# Nanobody substitutions against a periplasmic heavy metal sensor

The target is a bacterial periplasmic heavy metal sensor: MKPVKILTVVLLLVNFAFPATQEKYCSTHYYIVEPIKLMPILLKHYRELNLTPEQKEEIKKLIHTIKTKIIPLDKRINFLTEKVRRDMLTLDNKILVEGEMRVLANLKVERSLYNYICIQTLKRILTKSQFLKLLEIYKNQ

The starting nanobody, numbered sequentially along its chain: QLQLVESGGGLVQAGGSMRLSCAASRNIVLYELGWHRQAPGKQRELVAKIGFFSAEYADSVKGRFTISRDNTKNTVYLQMNSLKVEDTAVYYCAAWDLTTGNYYWGQGTQVTVSS

All structures and binding outcomes here are computed predictions, not measurements.

## W96F

The binder's W96, in CDR3, rests against target K67 and I71. What does W96F do to the strength of the complex?

It is predicted to weaken it greatly, and the mutant cannot be placed reliably on the target. The smaller ring may offer too little contact in this background. The starting design remains the current lead.

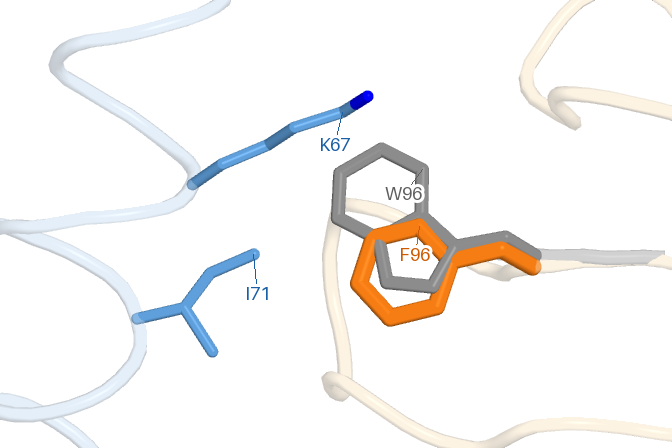
W96F overlaid on the earlier pose near target K67 and I71, with the old side chain gray, the new one orange and target residues blue. The close-ups each come from a single predicted structure, whose polar contacts are dashed; the text follows the consensus of the predictions, so the two can differ.

## F52Y

Binder F52, in CDR2, touches target L43 and I63. Does the F52Y mutant retain less affinity than the current lead?

Yes, far less is predicted, and its placement is uncertain. The added hydroxyl is probably costly to bury against these nonpolar side chains.

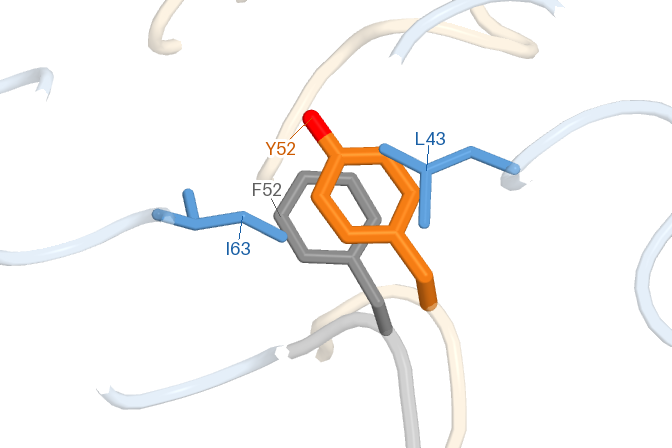
F52Y beside target L43 and I63.

## F52M and F53D

While binder F52 covers target L43 and I63, its neighbor F53 meets target Y46, K56, I59 and K60. How would a mutant with F52M and F53D compare?

Its predicted affinity is much lower, with no dependable binding geometry. Removing both rings and adding a charge likely disrupts hydrophobic packing, though the two effects cannot be separated.

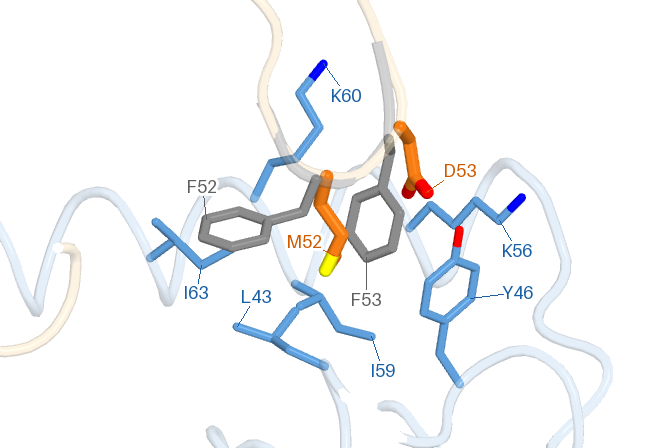
F52M and F53D overlaid on the earlier pose near target L43, Y46, I59, K60 and I63.

## T100R

Binder T100, in CDR3, only grazes target I71 and K75. Is T100R a neutral substitution?

No, it is predicted to be detrimental. Arginine makes the same marginal contacts, so these do not explain the loss.

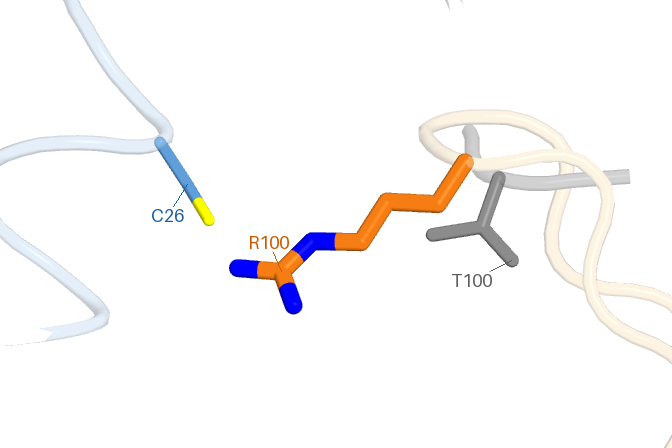
T100R with target C26.

## S54D

Binder S54, in CDR2, hydrogen-bonds to target K60. Could S54D cost the binder some of its grip?

No, the modelled grip tightens. Aspartate forms a salt bridge with K60, which apparently outweighs repulsion from the target's nearby E57. This mutant becomes the current lead.

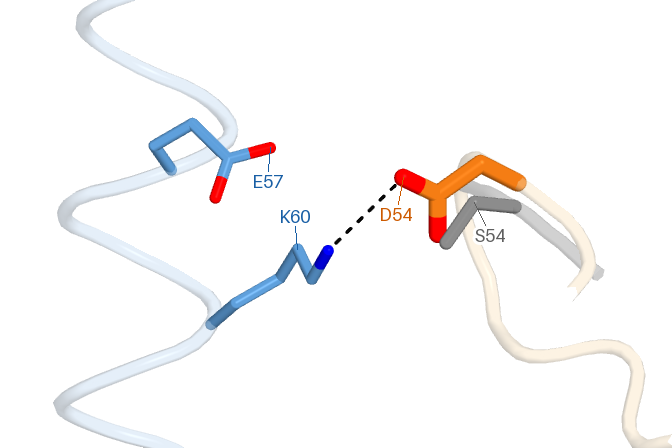
S54D beside target E57 and K60.

## W96F in the D54 background

Binder W96 still lies against target K67 and I71. What does W96F do to the complex now?

It strengthens it in the prediction and is carried forward. Phenylalanine keeps both contacts, while binder L98 gains target I63 and binder F53 loses target L43. Only S54D separates the two W96F mutants, so the salt bridge may anchor the binder well enough for the smaller ring to settle favorably.

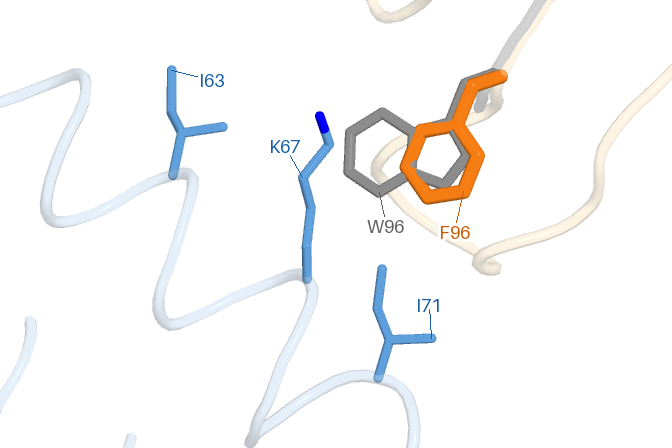
W96F beside target I63, K67 and I71.

## L30M and E32S

In the binder's CDR1, L30 touches target P40, and E32 forms a salt bridge with target K67. Does a mutant with L30M and E32S retain less affinity?

Yes, its computed affinity falls sharply, and no trustworthy pose emerges. Serine cannot keep the salt bridge and flexible methionine may fit less snugly, so either could be responsible.

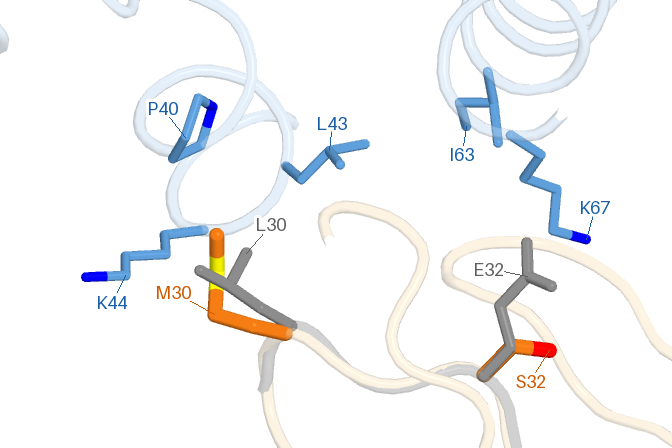
L30M and E32S overlaid on the earlier pose near target P40, L43, K44, I63 and K67.

## F53V and L98F

Binder F53 nestles among target Y46, L51, K56, I59 and K60, while L98 in CDR3 meets target I63, I66 and K67. Imagine the current lead with F53V and L98F: how would its affinity compare?

It is predicted to be far lower, with the binder's position unresolved. Valine may underfill one site, or phenylalanine may crowd the other.

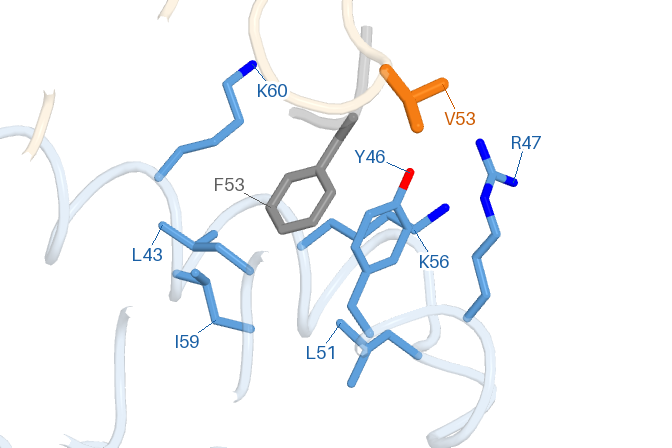
F53V overlaid on the earlier pose near target Y46, L51, K56, I59 and K60.

## G101L

Binder G101, in CDR3, lightly brushes target I71 and K75. Is G101L neutral for binding?

No, predicted binding suffers. The binder shifts, bringing L101 against target I66, I70 and I71. Binder E56 gains a salt bridge to target K60, binder T99 gains a backbone hydrogen bond to target K37, and binder L98 trades target I66 for L43. These new contacts may come at the expense of a better overall fit.

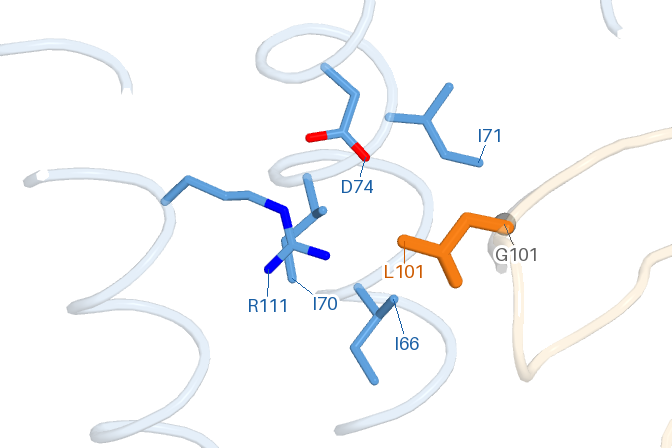
G101L near target I66, I70 and I71, with the old binder overlaid on the new pose.

## F52R and F96I

Binder F52 contacts target L43 and I63 and makes a backbone hydrogen bond to target Y46. Binder F96 leans on target K67 and I71. Could F52R with F96I loosen the grip?

Yes, the predicted grip loosens drastically, leaving no reliable pose. A charge on a hydrophobic patch is a plausible cause, as is losing the ring at 96.

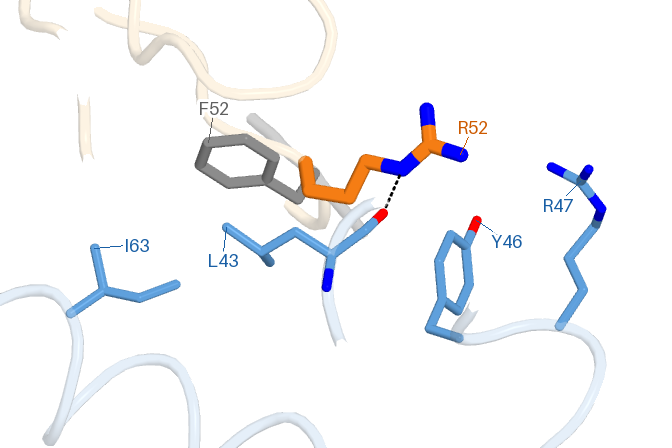
F52R beside target L43, Y46, R47 and I63.

## N102W

Binder N102, in CDR3, has no consistent contact with the target. What does N102W do to the strength of the complex?

It weakens the modelled complex. Tryptophan finds no lasting partner either, so the contacts offer no explanation.

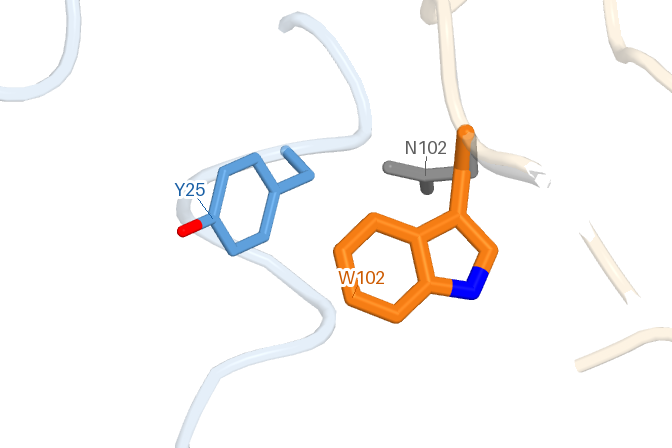
N102W near target Y25, with the old binder overlaid on the new pose.

## Y31H and T99E

Neither Y31 in CDR1 nor T99 in CDR3 steadily engages the target. Does a mutant with Y31H and T99E retain less affinity?

No, it is predicted to hold more, and both substitutions join the current lead. Neither new residue makes a stable contact, so the gain is unexplained and cannot be assigned to one alone.

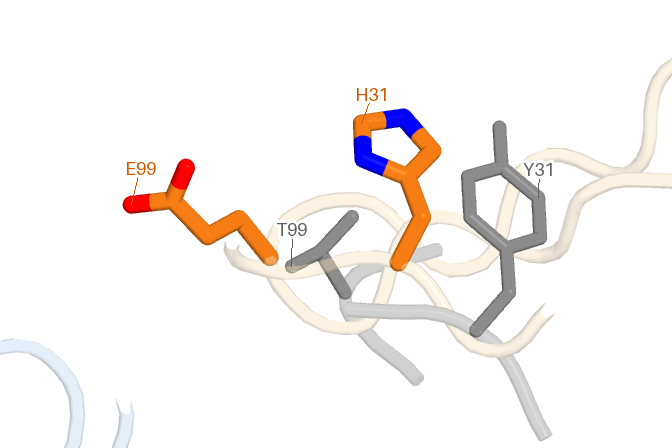
Y31H and T99E, with no target residue close enough to draw.

## L30Q and D54K

Binder L30 sits against target P40, L43 and K44, while binder D54 pairs with target K60 near E57. How would a mutant with L30Q and D54K compare?

Its expected affinity is far lower, and its placement is doubtful. Lysine would turn attraction to K60 into repulsion, and glutamine makes a hydrophobic contact polar. Both may contribute.

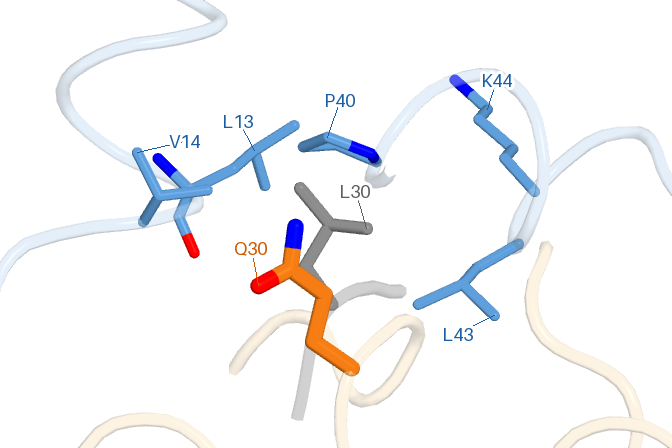
L30Q with target L13, V14, P40, L43 and K44.

## L30N

Here binder L30, which touches target P40, L43 and K44, changes alone. Is L30N neutral?

No, it lowers predicted affinity. Asparagine keeps only the P40 contact, probably being too short and polar for this patch. A new salt bridge from binder E99 to target K37 does not make up the difference.

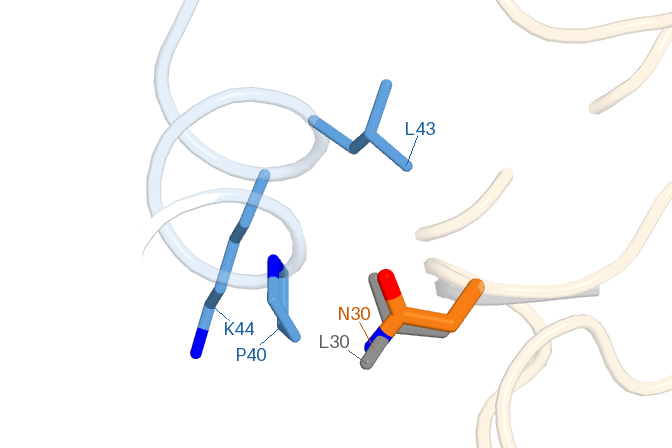
L30N beside target P40, L43 and K44.

## E99Q

In the current lead, E99 has no regular partner on the target. Could E99Q cost some grip?

No, the predicted grip stays about as before, and E99 is kept. Glutamine is similarly unengaged, suggesting that the charge here is dispensable.

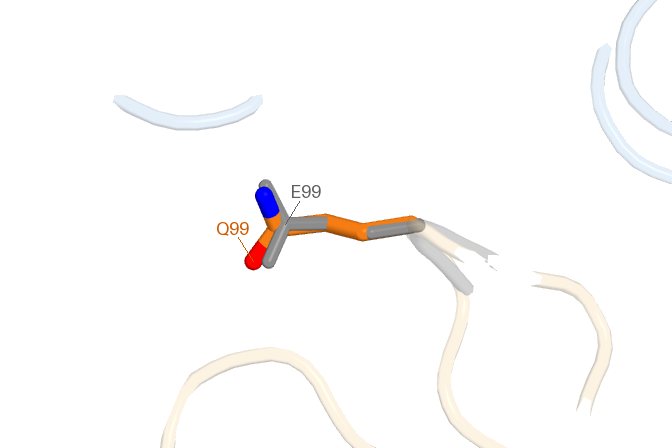
E99Q, with no target residue close enough to draw.

## N102P

Binder N102 still makes no lasting target contact. What does N102P do to the complex?

It is predicted to weaken it severely, although proline makes no steady contact either. Since tryptophan also scores poorly here, asparagine may support the shape of CDR3, which proline's constrained backbone could especially disturb.

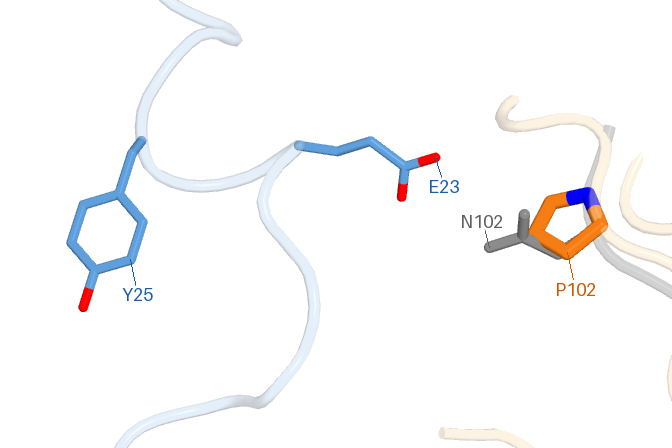
N102P with target E23 and Y25.

## H31Y and Y103Q

H31 in CDR1 and Y103 in CDR3 both lack persistent target contacts. Does a mutant with H31Y and Y103Q retain less affinity?

No, predicted affinity is about the same, and the current lead stands. Neither replacement engages the target steadily. Both positions may be tolerant, though opposing effects could cancel.

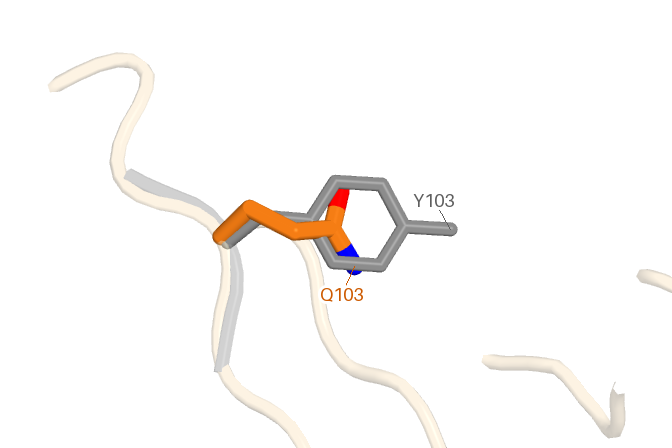
Y103Q, with no target residue close enough to draw.

## What this target wants from a binder

The best design carries Y31H, S54D, W96F and T99E. It has a confidently modelled interface and is predicted to bind far better than the start.

Its sequence: QLQLVESGGGLVQAGGSMRLSCAASRNIVLHELGWHRQAPGKQRELVAKIGFFDAEYADSVKGRFTISRDNTKNTVYLQMNSLKVEDTAVYYCAAFDLETGNYYWGQGTQVTVSS

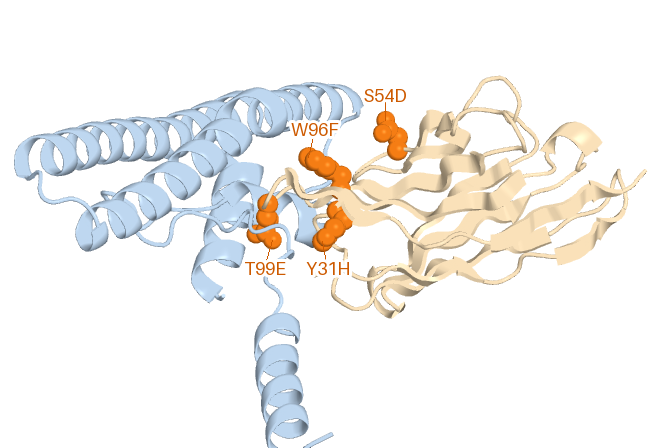
The final complex, with the target pale blue, the binder pale orange and side chains that differ from the start as orange spheres.

The predictions favor hydrophobic side chains against a largely helical site. Binder V29 meets target K44, and leucine at 30 covers target P40, L43 and K44. Phenylalanine at 52 lies on target L43 and I63, and another at 53 fits among target Y46, L51, K56, I59 and K60. Binder F96 and L98 cover target I63, I66, K67 and I71, with phenylalanine preferred over tryptophan at 96 only once D54 is present.

They also favor acidic partners for the target's lysines: binder D54 for K60 and binder E32 for K67, though E32 is never changed alone. They disfavor a short polar residue at 30, an added hydroxyl at 52, and the combinations that remove the rings at 52 or 53. Bulkier residues at 100 and 101, and tryptophan or proline at 102, are also predicted to cost affinity, even where contacts are gained.